Client: The target is a thioredoxin family protein from the Bacteroidota/Chlorobiota group.

Target sequence: MARSYDAPVLLFKHSAACGISHAVRRRLEALTAPDDPPVYEVVVQHTPGLSQEIARRFGVRHASPQVLLLWRGEAVYDASHSRIRAEAVRAALPRSSPR

Starting minibinder: SSVRAYLLRPLRPRRRRRGGEEEVPLVIFLLESEDEPPVLLFEVEAGKPVDADELRELLLRVLDEHAGIKDPVERARAVARAFLKAIEERRAAQ

The predicted pose of the binder on its target:
């Protein structure tokens, strides 16, 4: 089961009124491999206040579209607009190797 | 103060080993208070079977145990770690 303490999860801030956000949404639907993080959608228009609290909690200035990769309760990667790509998300995933 | 919960659906249902697709929602808990700005506490995968009342009781106890932490973000992090541990311990005892 995906929890940010057990495995990374991706939060996707989506603007339902924005064509760029819809294009990014379709791009993120490609994250279907077993090692890909689950993607949870926050529709900015439908969840008043939540986007601001995500920004405050994780220290990432709000944007939409935006993704935050959560790992062990922290945002370890974020990207907005055209920087949001499935391969970029995969590259940011935590590794099991010792540091 | 009150605890508000946000139910987030996954963008795509996850495929199970048995071939079925399952929607596994994520619950985000937000602490609201008139005296302080709202604080996002943590995210928990909604799943089988922890009683909703039991979850609320555990969360309230963990919040009380960490009430001495003044920074809301640090408090939320500490609460999240303790709550997830308590859930795992409860599941192991059942």
């Amino acid at each position: 089961m995906a929890r940010s303490y057990d495995a990374p999860v991706l939060l996707f801030k989506h603007s339902a009124a924005c064509g760029i956000s819809h294009a990014v949404r379709r791009r993120l639907e490609a994250l279907t491999a077993p090692d890909d993080p689950p993607v949870y959608e926050v529709v900015v228009q439908h969840t008043p206040g939540l986007s601001q609290e995500i920004a405050r909690r994780f220290g990432v200035r709000h944007a939409s579209p935006q993704v935050l990769l959560l790992w062990r309760g922290e945002a370890v990667y974020d990207a907005s607009h055209s920087r949001i790509r499935a391969e970029a998300v995969r590259a940011a995933l935590p590794r099991s190797s010792p540091r | 103060s009150s605890v508000r919960a946000y139910l987030l659906r996954p963008l795509r249902p996850r495929r199970r080993r048995r071939g079925g697709e399952e929607e596994v929602p994520l619950v985000i808990f937000l602490l609201e208070s008139e005296d302080e700005p709202p604080v996002l506490l943590f995210e928990v995968e909604a799943g089988k079977p922890v009683d909703a009342d039991e979850l609320r009781e555990l969360l309230l106890r963990v919040l009380d145990e960490h009430a001495g932490i003044k920074d809301p973000v640090e408090r939320a992090r500490a609460v999240a770690r303790a709550f997830l541990k308590a859930i795992e311990e409860r599941r192991a005892a059942q």

Consultant: None of these binders has been made or assayed, so every structure and outcome is a computed prediction.

Client: The first trial gives the binder alanine in place of Leu11 and tyrosine in place of Leu84. What happens?

Consultant: Leu11, in a loop, rests against target Arg25, Leu28, Glu29, Val39 and Glu41, and shares a backbone hydrogen bond with Val39. Leu84, in the second helix, has no stable contact. Predicted binding is reduced, and no reliable pose emerges. Alanine is probably too small for that patch, though either mutation could be responsible.

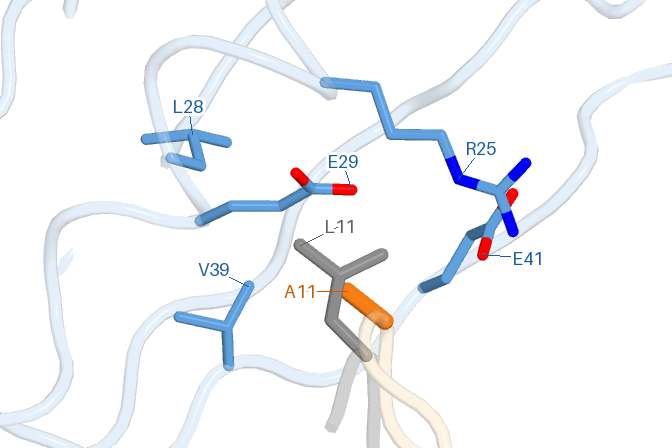
Alanine in place of Leu11 beside target Arg25, Leu28, Glu29, Val39 and Glu41, with the old side chain gray, the new orange and the target blue. The close-ups each come from a single predicted structure, whose polar contacts are dashed; only those that persist from model to model count as bonds in the text.

Client: What about phenylalanine in place of binder Arg9 and tryptophan in place of Glu45?

Consultant: Loop residue Arg9 bonds backbone to backbone with target Glu41, while Glu45, on the fourth strand, grazes target Arg3 and Tyr40. Predicted binding is essentially unchanged, so the starting design remains the current lead. Neither new ring makes much contact, but binder Val39 now meets target Arg57 and binder Glu43 meets target Tyr40, perhaps offsetting the lost bond.

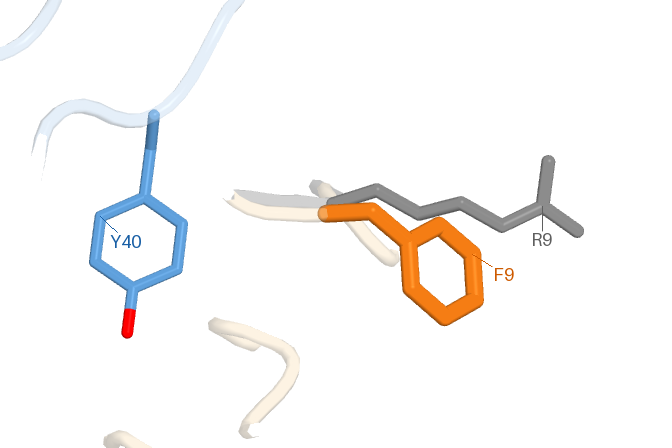
Phenylalanine in place of Arg9, with target Tyr40.

Client: And leucine in place of binder Val24, with arginine in place of Leu40?

Consultant: Val24, on the third strand, hydrogen-bonds through its backbone to target Tyr40. Leu40, on the fourth, lies against target Ile54 and Arg57. The variant scores below the current lead and cannot be placed with confidence. A positive charge facing a hydrophobic residue and another arginine is a plausible cause.

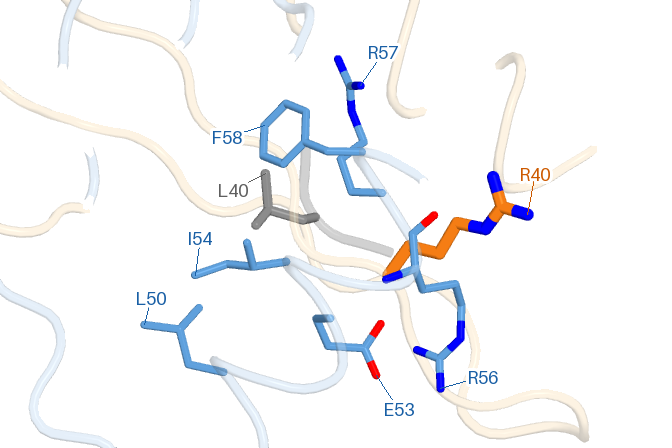
Arginine in place of Leu40, overlaid on the earlier pose, near target Ile54 and Arg57.

Client: How does the binder fare with methionine in place of both Tyr6 and Val24?

Consultant: Tyr6, on the first strand, touches target Thr47 and Leu50 and hydrogen-bonds to the backbone of target Pro48. Val24 has its backbone bond to target Tyr40. This is a far poorer predicted binder, with no dependable pose. Methionine lacks tyrosine's ring and hydroxyl, which may matter, although both trials altering Val24 so far lose the pose.

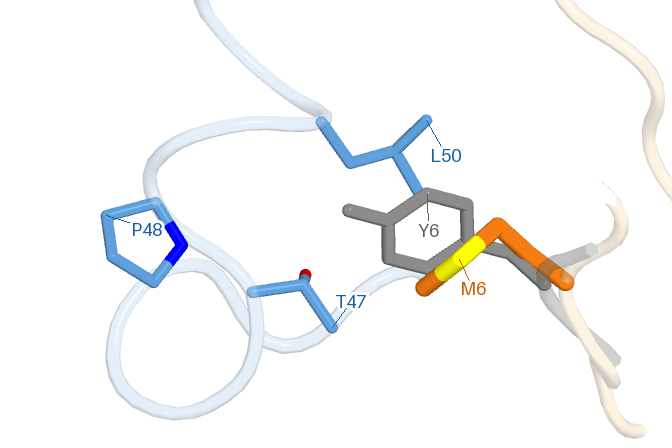
Methionine in place of Tyr6, with target Thr47, Pro48 and Leu50.

Client: What of proline in place of binder Val27 and threonine in place of Pro38?

Consultant: Val27, on the third strand, has no lasting contact. Loop residue Pro38 touches target Glu53, and its backbone bonds to target Arg56. Predicted binding is reduced, and the placement becomes uncertain. Backbone shape may be the issue, since proline tends to disrupt strands and removing one can loosen a loop.

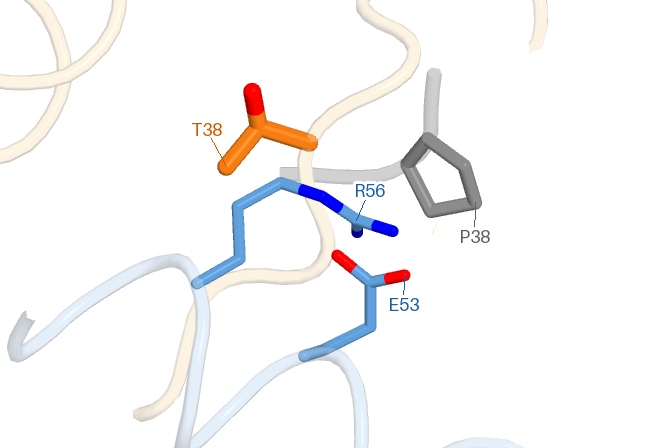
Threonine in place of Pro38, overlaid on the earlier pose, with target Glu53 and Arg56.

Client: Suppose the binder has aspartate in place of Leu40 and asparagine in place of Arg77?

Consultant: Leu40 covers target Ile54 and Arg57, whereas Arg77, in the second helix, has no regular target partner. The design scores below the current lead, without a convincing pose. Charges of both signs at position 40 now accompany a decline, suggesting a preference for hydrophobic side chains.

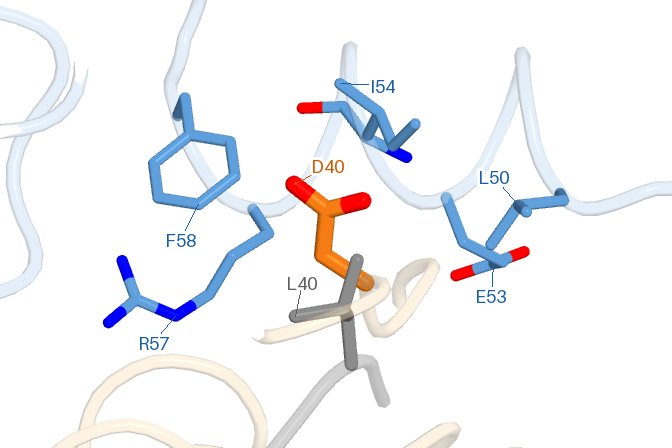
Aspartate in place of Leu40, overlaid on the earlier pose, near target Ile54, Arg57 and Phe58.

Client: And glutamate in place of binder Arg9, with serine in place of Leu11?

Consultant: These residues pair with the backbones of target Glu41 and Val39 respectively, and Leu11 also fills the patch around target Leu28. The result is a poorer predicted binder with no settled position. Small, polar serine probably cannot replace leucine's packing, and the new glutamate may repel target Glu41.

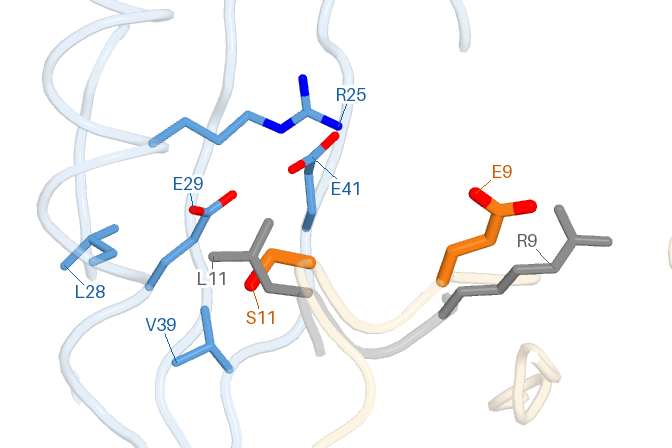
Serine in place of Leu11 and glutamate in place of Arg9, near target Leu28, Val39 and Glu41.

Client: What about phenylalanine in place of binder Leu30 and arginine in place of Lys48?

Consultant: Leu30, on the third strand, touches target Glu53; Lys48, in a loop, has no stable contact. Predicted binding is improved, and both mutations enter the current lead. The pose shifts, with Phe30 spanning target Leu50, Glu53, Ile54 and Arg57. Binder Leu8 gains target Leu50, and binder Val39 gains target Arg57. Since Arg48 makes no steady contact, the ring's wider coverage of this target helix is the likelier cause.

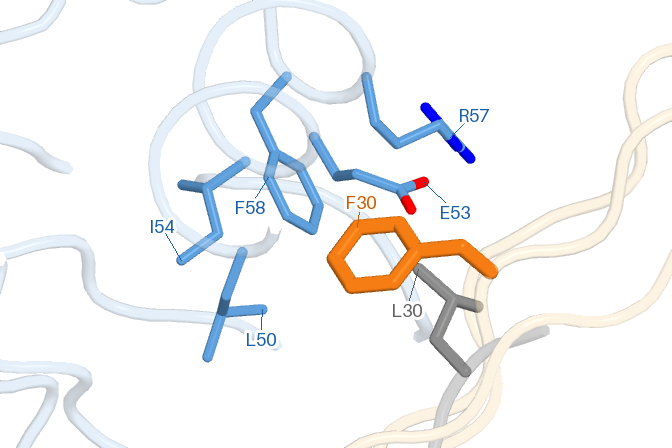
Phenylalanine in place of Leu30, with the old binder overlaid on the new pose, near target Leu50, Glu53, Ile54 and Arg57.

Client: What does serine in place of both Val24 and Leu41 do to the binder?

Consultant: Both make backbone hydrogen bonds, Val24 to target Tyr40 and Leu41, on the fourth strand, to target Tyr5. The variant scores below the current lead. Ser24 only brushes target Tyr40, while Ser41 bonds to target Arg3 and Ser4 instead. Serine may support these strands less well.

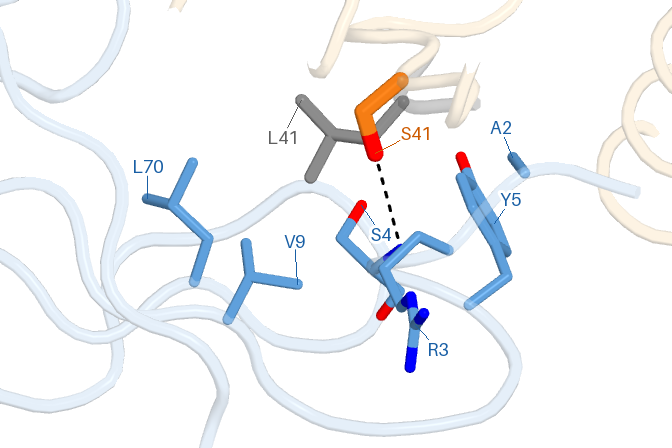
Serine in place of Leu41, near target Arg3, Ser4 and Tyr5.

Client: And tyrosine in place of binder Phe30, with leucine in place of Val39?

Consultant: Phe30 spans target Leu50, Glu53, Ile54 and Arg57, and loop residue Val39 meets target Arg57 and Phe58. Predicted binding is reduced. Leu39 keeps those partners, but Tyr30 retains only target Glu53, and binder Leu8 loses target Leu50. The added hydroxyl seems ill suited to this largely hydrophobic spot.

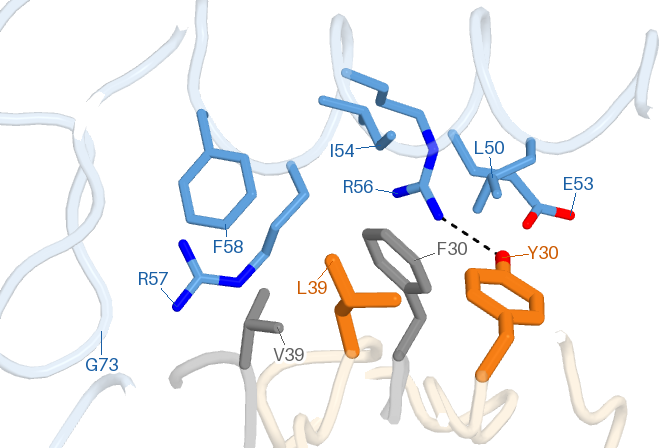
Leucine in place of Val39 and tyrosine in place of Phe30, near target Leu50, Glu53, Arg57 and Phe58.

Client: How about leucine in place of binder Pro10 and isoleucine in place of Glu36?

Consultant: Both sit in loops, Pro10 against target Tyr40 and Glu36 without a consistent partner. This design scores far below the current lead and has no trustworthy pose. Proline's rigidity may align its neighbors for their backbone bonds to the target, though its effect is not isolated.

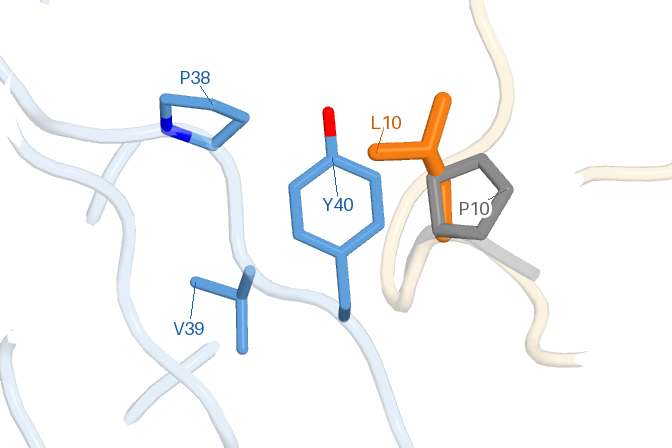
Leucine in place of Pro10, with target Pro38, Val39 and Tyr40.

Client: What follows from arginine in place of binder Ile28 and lysine in place of Arg77?

Consultant: Ile28, on the third strand, lightly touches target Leu11 and Leu50; Arg77 has no lasting contact. Predicted binding is sharply reduced, leaving the pose unresolved. Lysine is a conservative replacement, so the likelier problem is a charge introduced among hydrophobic residues at position 28.

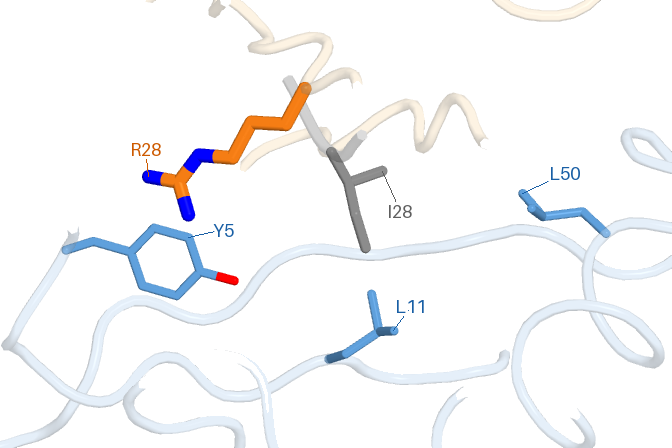
Arginine in place of Ile28, with target Tyr5, Leu11 and Leu50.

Client: And glycine in place of binder Arg9, with isoleucine in place of Arg12?

Consultant: Arg9 has its backbone bond to target Glu41, and Arg12, in the same loop, leans on target Glu29 and Thr32. This is a poorer predicted binder. Ile12 keeps both contacts, but Gly9 loses the bond and merely skims target Tyr40 and Glu41. Glycine may leave the loop too flexible.

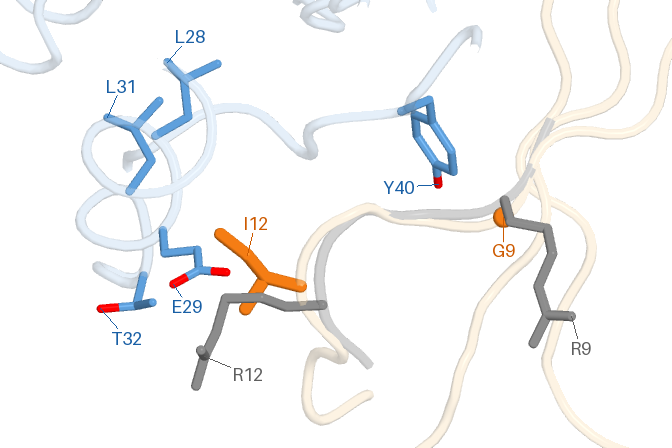
Isoleucine in place of Arg12 and glycine in place of Arg9, near target Glu29, Thr32 and Tyr40.

Client: What about glutamate in place of binder Leu11 and arginine in place of Glu45?

Consultant: Leu11 occupies the patch around target Leu28 and Val39, while Glu45 just reaches target Arg3. The variant is a much poorer predicted binder, with no reliable placement. Glutamate would put a negative charge on a hydrophobic surface flanked by target Glu29 and Glu41, a likely mismatch.

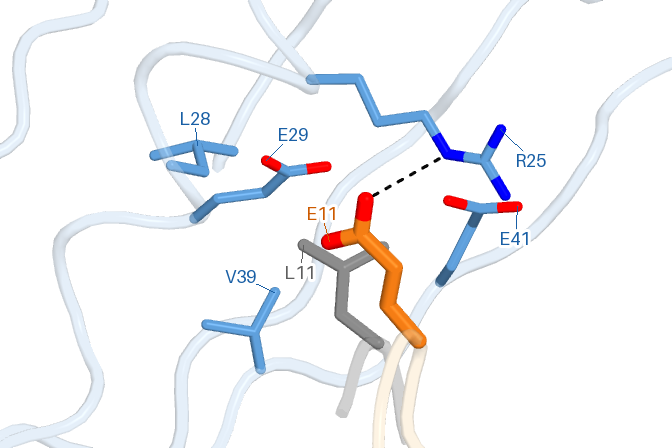
Glutamate in place of Leu11, with target Arg25, Leu28, Glu29, Val39 and Glu41.

Client: Suppose the binder takes tryptophan in place of Pro25 and phenylalanine in place of Val39?

Consultant: Pro25, on the third strand, grazes target Tyr40, and Val39 lies against target Arg57 and Phe58. The design scores above the current lead and replaces it. Trp25 still only grazes target Tyr40, while Phe39 meets target Phe58 and Gly73. Binder Arg12 trades target Glu29 for a bond to the backbone of target Leu31, and binder Val24 loses its bond to target Tyr40. Phenylalanine's longer reach may help, but either mutation could contribute.

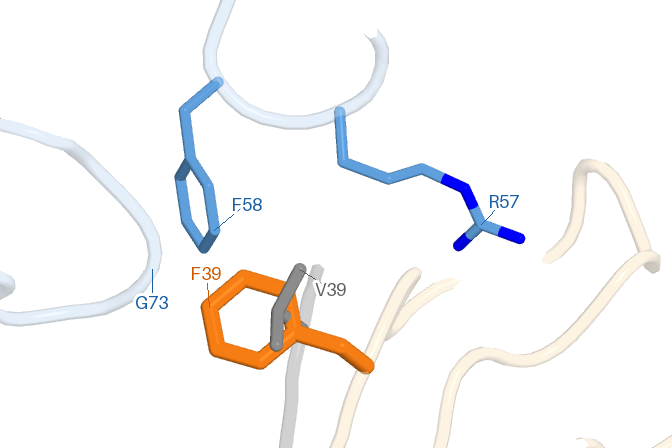
Phenylalanine in place of Val39, with target Arg57, Phe58 and Gly73.

Client: And phenylalanine in place of binder Arg12, with glutamine in place of Leu31?

Consultant: Arg12 bonds to target Leu31 and touches target Thr32. The binder's own Leu31, on the third strand, makes a backbone bond to target Arg57. Predicted binding is reduced. Phe12 settles on target Leu28, Glu29 and Val39, Gln31 loses contact, and binder Pro38 and Leu41 lose backbone bonds to the target. Fresh packing elsewhere apparently does not make up for the missing bonds.

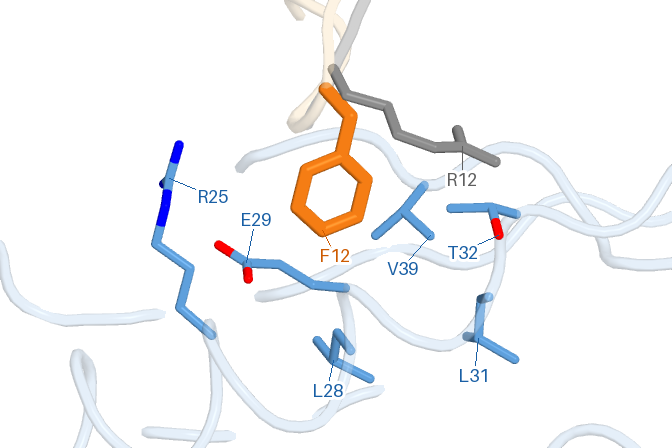
Phenylalanine in place of Arg12, near target Leu28, Glu29, Leu31, Thr32 and Val39.

Client: What of glutamate in place of binder Leu26 and proline in place of Glu43?

Consultant: Both strand residues press against target Tyr40. Glu43 also hydrogen-bonds to it, touches target Tyr5 and pairs with the backbone of target Arg3. The variant scores below the current lead. Glu26 touches and bonds to target Tyr40, but Pro43 hardly reaches the target, and binder Tyr6 and Leu8 lose contacts. Proline lacks both a backbone amide hydrogen and a polar side chain, which may explain the decline.

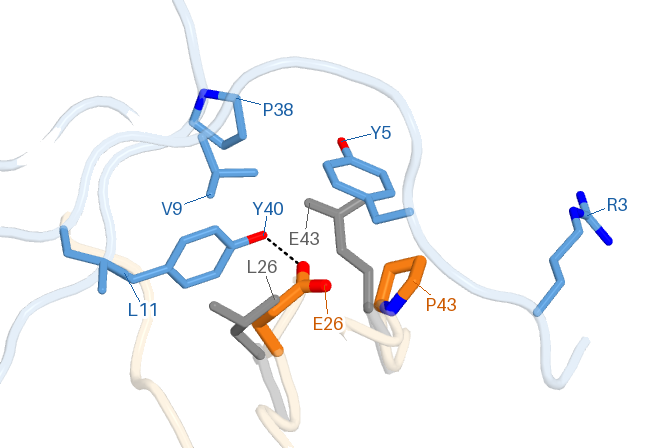
Proline in place of Glu43 and glutamate in place of Leu26, near target Arg3, Tyr5 and Tyr40.

Client: How about glutamine in place of binder Leu41 and glutamate in place of Leu84?

Consultant: Leu41 pairs with the backbone of target Tyr5, and Leu84 by now rests on target Met1 and Ala2. This is a better predicted binder and becomes the current lead. Gln41 makes only glancing contacts, and Glu84 none that persist. Packing is gained between binder Arg4, Phe30 and Phe39 and target Glu53, Ile54 and Arg57, respectively. Binder Arg4 also escapes the like charge of target Arg57. These indirect changes may outweigh the backbone bonds lost to target Tyr5 and Arg57.

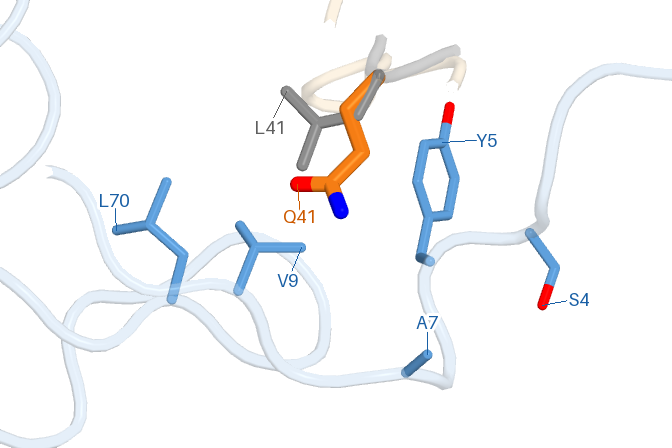
Glutamine in place of Leu41, near target Ser4, Tyr5, Val9 and Leu70.

Client: And glutamine in place of both Arg9 and Glu43 in the binder?

Consultant: Arg9 pairs with the backbone of target Glu41, while Glu43 touches and hydrogen-bonds to target Tyr40. Predicted binding is reduced. Gln9 preserves the backbone bond, but Gln43 only skims target Val9, Pro38 and Tyr40. Binder Arg14 loses its bond to target Tyr40, and binder Leu11 loses target Glu41. The carboxylate at position 43 may help organize the contacts around that tyrosine.

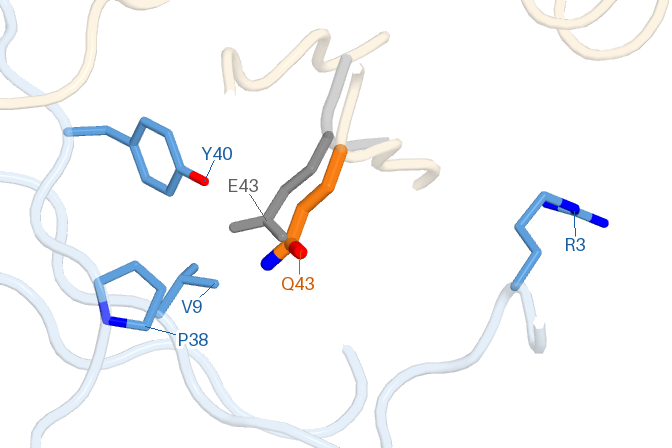
Glutamine in place of Glu43, with target Arg3, Val9, Pro38 and Tyr40.

Client: Which design is best overall?

Consultant: It is the one carrying Trp25, Phe30, Phe39, Gln41, Arg48 and Glu84. It is a far better predicted binder than the starting design, and its interface is modelled with confidence.

Final sequence: SSVRAYLLRPLRPRRRRRGGEEEVWLVIFFLESEDEPPFLQFEVEAGRPVDADELRELLLRVLDEHAGIKDPVERARAVARAFEKAIEERRAAQ

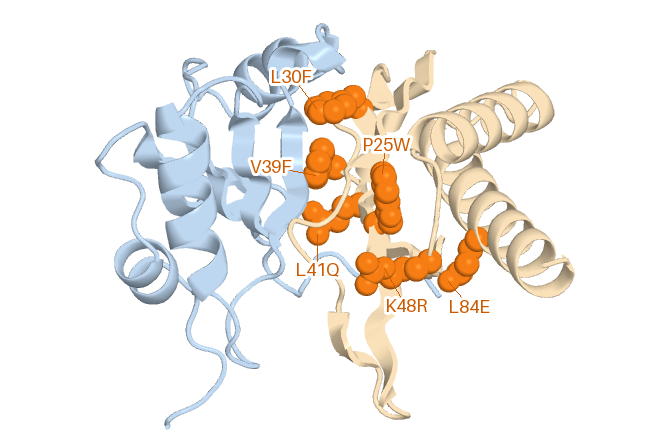
The final complex, with the target pale blue, the binder pale orange and side chains that differ from the start as orange spheres.

Client: What does this target want from a binder?

Consultant: Mutations come in pairs throughout, so individual preferences are inferences. The predictions favor a binder loop that pairs with the backbone of target Val39 and Glu41, with proline at position 10 and leucine at 11 to cover the patch around target Leu28. Beside them, binder Arg12 supplies a hydrogen bond.

Along the target helix from Leu50 to Phe58, they favor aromatic and hydrophobic groups: binder Tyr6, Leu8, Phe30 and Phe39, with binder Arg4 forming a salt bridge to target Glu53. Around target Tyr40, they favor packing from binder Leu8, Pro10 and Leu26, plus hydrogen bonds from binder Arg14 and Glu43.

They argue against small or charged residues at binder position 11, charges at 28 or 40, tyrosine at 30, glycine at 9, and new prolines within the strands.